Scientist: The target is a YCII-related domain-containing protein from Croceibacterium, possibly just one domain of it.

Its sequence is MTKNFVAMVERTEKWDRTKDAFEQEGFAEHAAYMGELERSGMIAMAGLLAESELILFVMRANDIEEVRKAFAADPMQQSGLARLIRLEEAHFRIGAPQRMGG

The starting design, a 67-residue minibinder, is MTLRELVREALEEMNVEISEEVLESAFSALDYVTMLVPDLLKNPKKVIKFIKKVIKILKKKEKKKKQ

Folding the sequences together gives this model.
């Protein structure tokens, strides 16, 4: 049974603030990897929080360890540019994420 | 300029053939990036350069899987 998870990712002090996102080491690899997760349906929503600039994800998976492994394989987490700081199962009552009409 | 137009322009500049799988994966990667970089289209030349990097990575991954 597919469940919903909320994850929070922060960019670490290794993020080069003199460069934009396109210029960070490994960002193209990160984009390719995260696109694969989106294409598979594992990422339901993603966005940047306006003040904190934390990256919010709504993930869909069968269990929490599947999600944890997915973030561990993220090239930016492997290089230390990003860090998963919160991950927990969520039960949405309003605006629930959906992957398919059936 | 749309993301589809930027990808088309990147492919023309690269002058390469890619599979439908690589193309679909490239769109997914860029869809993810547009969620994170809201001012993405302000610099289309920079975006095209980035798209070329992503396509090269995806082609390399596809080659490893099939060989």
């Amino acid at each position: 049974m597919t469940k919903n998870f909320v994850a929070m990712v922060e960019r670490t002090e290794k993020w080069d603030r003199t460069k934009d996102a396109f210029e960070q080491e490994g960002f193209a690899e990160h984009a390719a990897y995260m696109g694969e997760l989106e294409r598979s349906g594992m990422i339901a929503m993603a966005g940047l929080l306006a003040e904190s600039e934390l990256i919010l994800f709504v993930m869909r998976a069968n269990d929490i360890e599947e999600v944890r492994k997915a973030f561990a394989a993220d090239p930016m987490q492997q290089s230390g540019l990003a860090r998963l700081i919160r991950l927990e199962e969520a039960h949405f009552r309003i605006g629930a994420p959906q992957r398919m009409g059936g | 300029m749309t993301l589809r137009e930027l990808v088309r322009e990147a492919l023309e500049e690269m002058n390469v053939e890619i599979s439908e799988e690589v193309l679909e994966s490239a769109f997914s990667a860029l869809d993810y990036v547009t969620m994170l970089v809201p001012d993405l289209l302000k610099n289309p030349k920079k975006v095209i350069k980035f798209i070329k990097k992503v396509i090269k990575i995806l082609k390399k991954k596809e080659k490893k899987k099939k060989q």

Where does it sit?

Colleague: Its second and third helices lie against the target's helical region from Ala21 to Arg39 and reach nearby strands. The structures and binding effects here are all computed, and none is measured. Each mutant is compared with the parent, the best design so far.

Scientist: What about glycine in place of Ser28, which rests on target Gly35 from the binder's second helix?

Colleague: The mutant ranks better and becomes the parent. Gly28 only grazes the target, while binder Ser25 and Lys65 gain contacts with target Glu36. The helices may settle slightly differently.

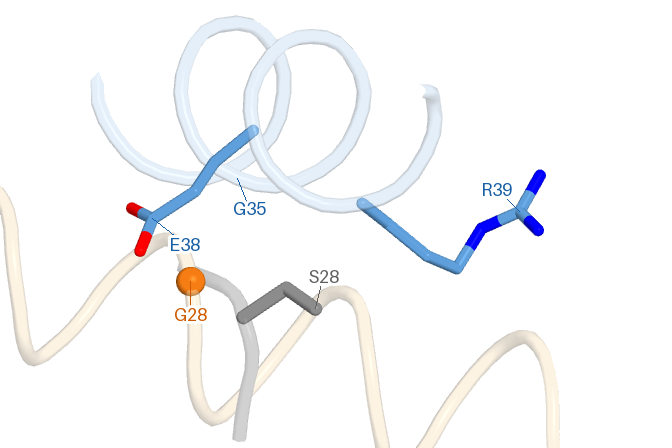
Glycine in place of Ser28 near target Gly35, Glu38 and Arg39, with the old side chain gray, the new orange and target residues blue. The close-ups each come from a single predicted structure, whose polar contacts are dashed; the text counts only contacts that most of the models share.

Scientist: And arginine in place of Leu36, with valine in place of third-helix Leu58? Leu36 touches target Phe27 and Ile55, and Leu58 touches target Ala32 and Glu36.

Colleague: It ranks far worse. Arg36 hydrogen-bonds to target His30 but brings positive charge near target Arg11, and Val58 hardly reaches the target. Repulsion and lost packing could both contribute.

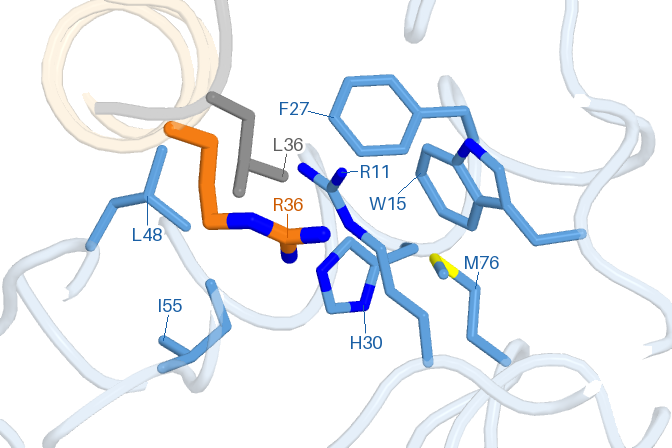
Arginine in place of Leu36, near target Arg11, Phe27, His30 and Ile55.

Scientist: Suppose asparagine goes in place of that leucine at 36, and glutamate in place of third-helix Lys61, which salt-bridges to target Glu36?

Colleague: That is a far poorer predicted binder. Asn36 hydrogen-bonds to target Arg11 but loses the hydrophobic packing, and Glu61 has no lasting contact. One hydrogen bond probably cannot repay both losses.

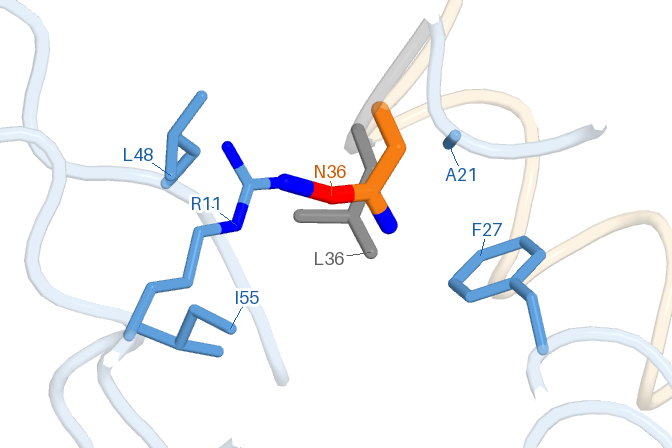
Asparagine in place of Leu36, near target Arg11, Phe27 and Ile55.

Scientist: What about phenylalanine in place of Leu36, on the same patch, and leucine in place of Ile51, which has no steady target contact?

Colleague: The modelled interaction gets stronger, and this becomes the parent. Phe36 keeps target Phe27 and Ile55 and adds Arg11 and Ala21, while Leu51 stays off the interface. The ring plausibly fills the patch better, though neither swap is isolated.

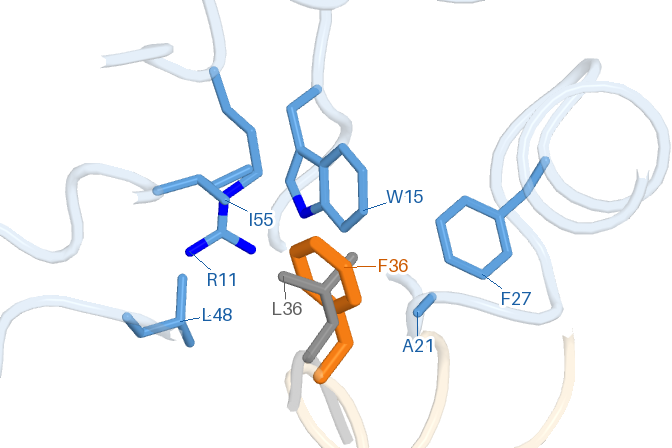
Phenylalanine in place of Leu36, near target Arg11, Ala21, Phe27 and Ile55.

Scientist: How about tyrosine in place of Leu58, against target Ala32 and Glu36?

Colleague: It is computed to be unfavorable. Tyr58 keeps both contacts and hydrogen-bonds to the backbone of target Ala32, but binder Ser25 and Lys61 stop packing on target Glu36. The ring may crowd them.

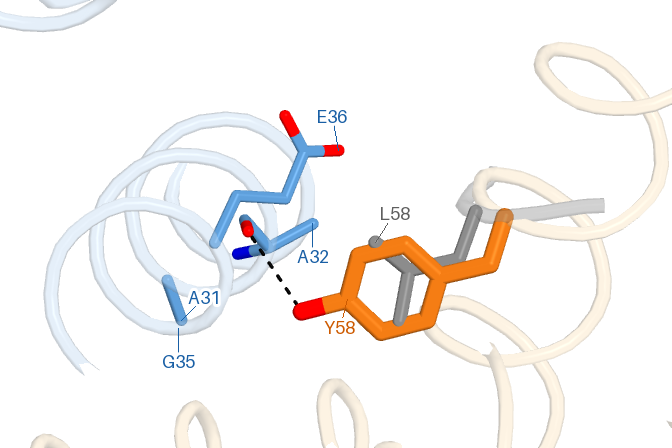
Tyrosine in place of Leu58, near target Ala32 and Glu36.

Scientist: And arginine in place of second-helix Glu21, which leans on target Arg39?

Colleague: It ranks about the same, so the parent stays. Arg21 still touches that arginine despite their like charges, perhaps because water screens them.

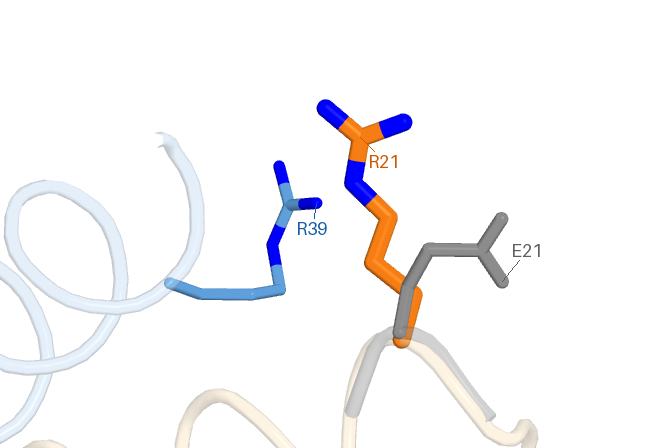
Arginine in place of Glu21, beside target Arg39.

Scientist: Gly28 just brushes target Gly35 and Glu38. What does tyrosine in its place do?

Colleague: Predicted binding is essentially unchanged. Tyr28 lies against both and target Arg39, so there is room for a ring. The contacts don't explain why it gains nothing.

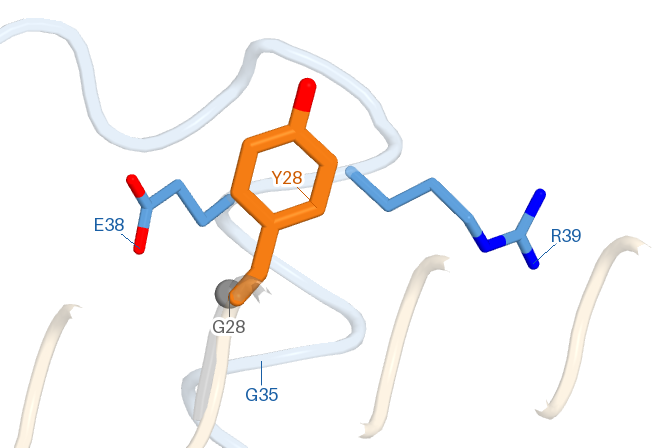
Tyrosine in place of Gly28, near target Gly35, Glu38 and Arg39.

Scientist: Take isoleucine in place of Met35, which covers the target strand at Ala46, Gly47 and Leu48, and histidine in place of Lys65, which skims target Glu36.

Colleague: The pair ranks far worse, and no reliable binding mode emerges. Branched isoleucine may lack methionine's flexible reach, but the histidine could also matter.

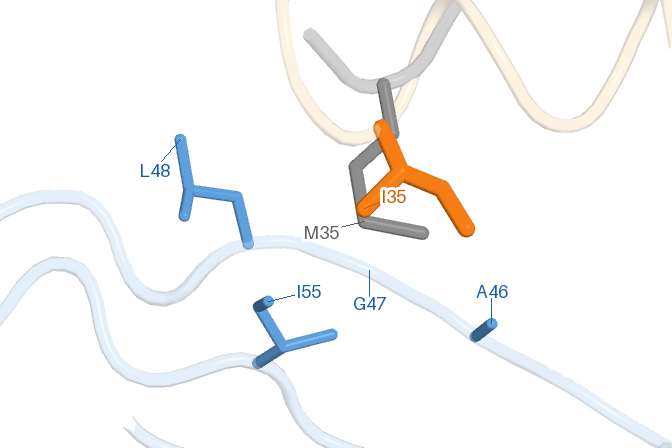
Isoleucine in place of Met35, near target Ala46, Gly47, Leu48 and Ile55.

Scientist: What of tyrosine in place of Ala29 and tryptophan in place of Tyr32? Ala29 touches target Ala31, while Tyr32 hydrogen-bonds to target His30 and contacts Met34 and Phe57.

Colleague: The modelled interaction gets much weaker. The binder shifts, with Tyr29 taking over target His30 and Trp32 moving to target Ala46 and Gly47. Binder Ser25 loses its hydrogen bond to target Arg39. The added bulk probably cannot fit the original arrangement.

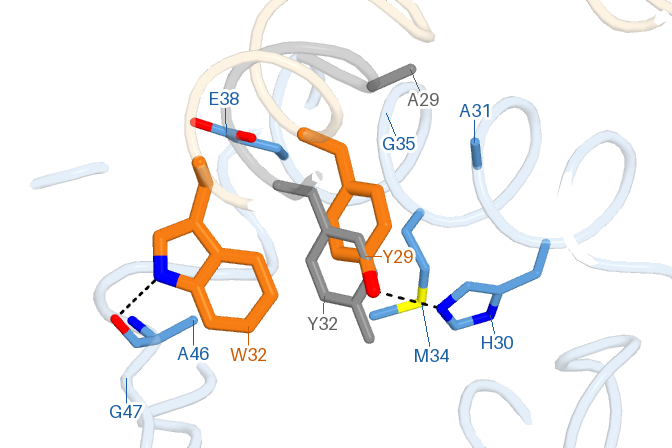
Tryptophan in place of Tyr32 and tyrosine in place of Ala29, near target His30, Ala31, Met34 and Ala46.

Scientist: And glutamate in place of that same Tyr32, with methionine in place of Leu58, on target Ala32 and Glu36?

Colleague: This is a poorer predicted binder. Glu32 keeps the hydrogen bond to target His30 but loses Phe57, and Met58 loses target Glu36. Either loss might be responsible.

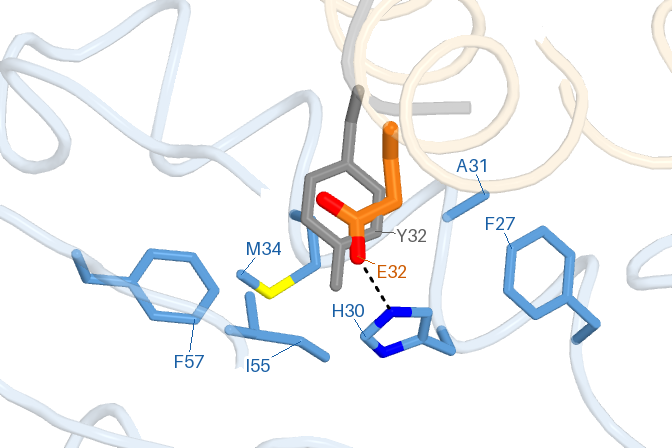
Glutamate in place of Tyr32, near target His30, Met34 and Phe57.

Scientist: How does tryptophan fare in place of Glu21, beside target Arg39?

Colleague: It ranks level with the parent, which stays. Trp21 touches target Glu36 and Arg39, but binder Ser25 loses its hydrogen bond. As with arginine, position 21 seems tolerant.

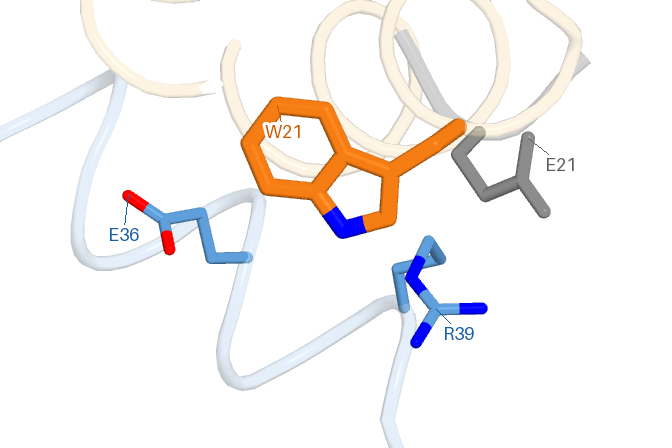
Tryptophan in place of Glu21, near target Glu36 and Arg39.

Scientist: Consider isoleucine in place of Val33, on target Phe22 and Phe27, and arginine in place of Lys46, which touches target Phe22 and salt-bridges to Asp20 and Glu23.

Colleague: The result is computed to be neutral and isn't kept. Only the bridge to target Glu23 goes, and both swaps preserve the chemistry, which likely explains it.

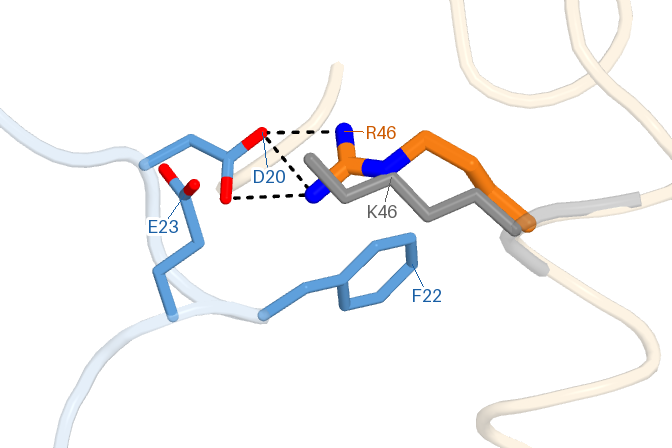
Arginine in place of Lys46, near target Asp20, Phe22 and Glu23.

Scientist: In the third helix, what about tyrosine in place of Phe50 and isoleucine in place of Val54? Phe50 contacts target Phe22, Phe27, Ala28 and Ala31, and Val54 contacts target Ala28 and Ala32.

Colleague: The mutant ranks worse. Tyr50 hydrogen-bonds to target Asp20 but keeps only Phe22 of its old partners, and Ile54 trades target Ala28 for Phe22. The hydroxyl may draw the ring out of its hydrophobic seat.

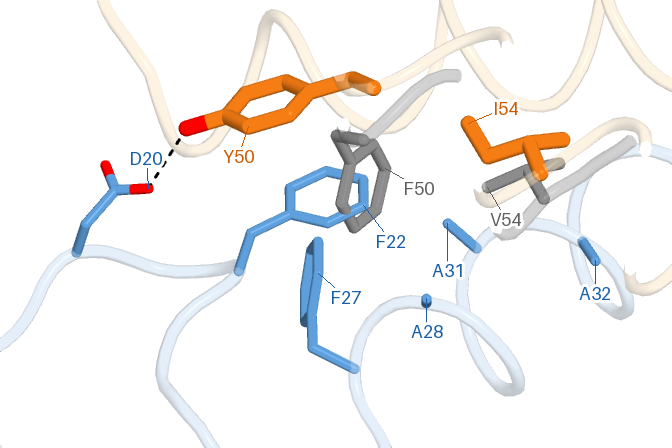
Tyrosine in place of Phe50 and isoleucine in place of Val54, near target Asp20, Phe22, Phe27 and Ala28.

Scientist: And glycine in place of Ser25, with leucine in place of Lys61? Ser25 touches target Glu36 and hydrogen-bonds to Arg39, while Lys61 pairs with that glutamate.

Colleague: That is computed to be strongly unfavorable, with no dependable pose. Neither replacement can make those side-chain bonds, and glycine may also loosen the helix.

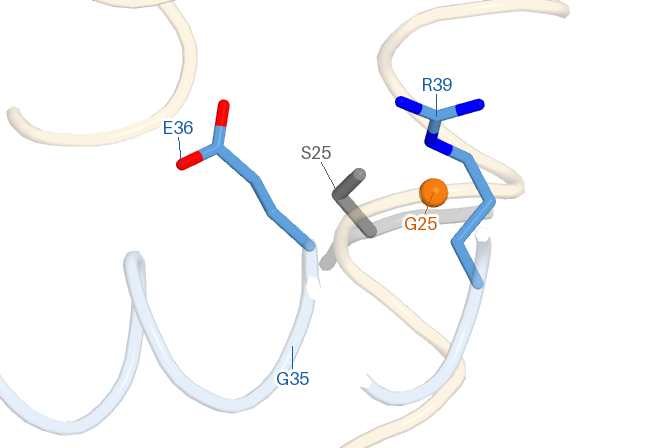
Glycine in place of Ser25, laid onto the parent's pose near target Gly35, Glu36 and Arg39.

Scientist: What about glutamate in place of Tyr32, by target His30, Met34 and Phe57, with arginine in place of Lys61, opposite target Glu36?

Colleague: This is a better predicted binder and becomes the parent. Glu32 again holds target His30 and Met34, and Arg61 keeps the salt bridge. Since the same glutamate ranks worse alongside Met58, the accompanying swap seems to matter. Arginine's broad charged group may suit target Glu36, though its effect isn't isolated.

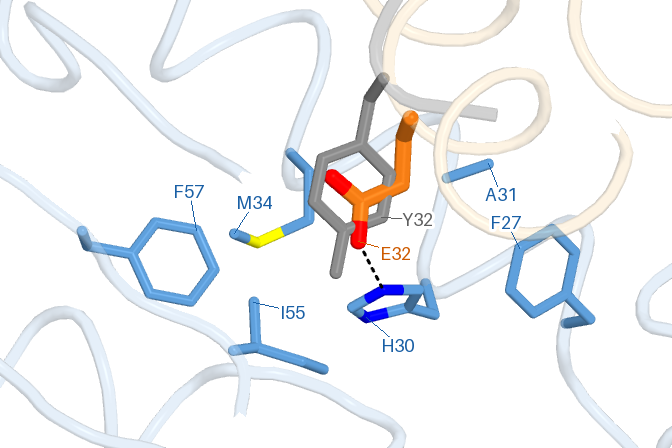
Glutamate in place of Tyr32, near target His30, Met34 and Phe57.

Scientist: Suppose we have asparagine in place of Ser25 and alanine in place of Glu32, which hydrogen-bond to target Arg39 and His30, respectively?

Colleague: The modelled interaction gets weaker. Asn25 rests on target Gly35 and Glu36, and binder Ala32 on target Ala31 and Met34. Both hydrogen bonds vanish, and new salt bridges elsewhere apparently don't compensate.

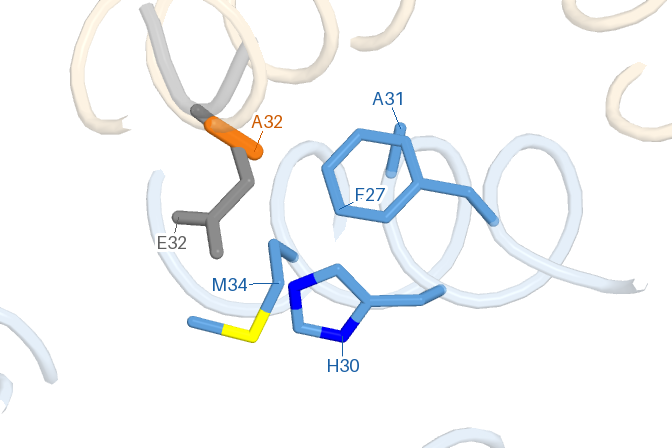
Alanine in place of Glu32, near target His30, Ala31 and Met34.

Scientist: And asparagine in place of both Ser25, with its bond to target Arg39, and Gly28, which grazes target Gly35 and Glu38?

Colleague: It ranks far worse. Asn28 hydrogen-bonds to the backbone of target Gly35, but Asn25 again lacks serine's bond. Crowding alone seems unlikely, since tyrosine fits at 28, and the contacts don't explain so large a drop.

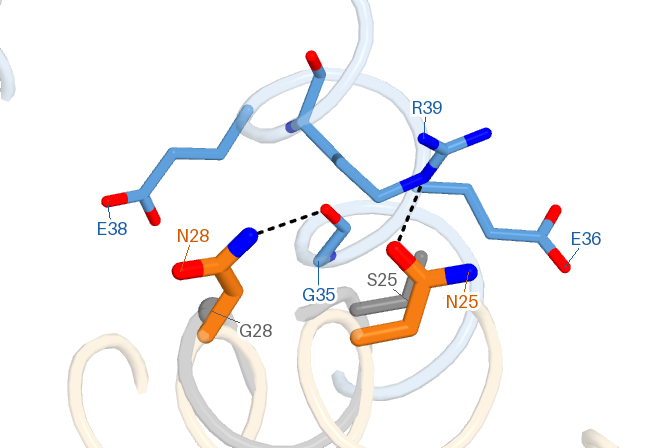
Asparagine in place of Ser25 and Gly28, near target Gly35, Glu36, Glu38 and Arg39.

Scientist: Which design comes out best overall?

Colleague: The one carrying Gly28, Glu32, Phe36, Leu51 and Arg61. It ranks far better than the start and has a confidently predicted interface.

Its sequence is MTLRELVREALEEMNVEISEEVLESAFGALDEVTMFVPDLLKNPKKVIKFLKKVIKILKKREKKKKQ

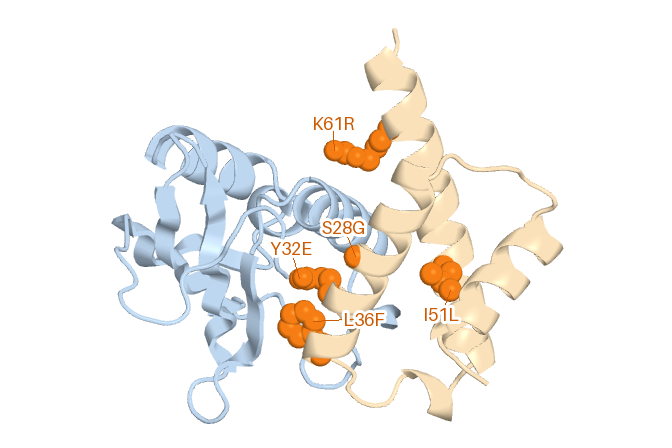
The final complex, with the target pale blue, the binder pale orange and side chains that differ from the start as orange spheres.

Scientist: So what does this target want from a binder?

Colleague: The predictions favor a hydrophobic center, though paired swaps leave individual credit uncertain. Binder Phe36, Phe50 and valine or isoleucine at 33 cover the patch around target Phe22 and Phe27. Binder Met35 reaches the strands, and Leu58 lies on target Ala32.

Around that center, they favor serine at 25 for target Arg39, a hydrogen-bonding side chain at 32 for target His30, and positive residues at 46 and 61 for target Asp20 and Glu36. Glycine or tyrosine suits 28, and 21 is permissive.

The predictions argue against polar or charged residues at 36, tyrosine at 50 or 58, added bulk at 29 and 32 together, and trading established packing for a new hydrogen bond.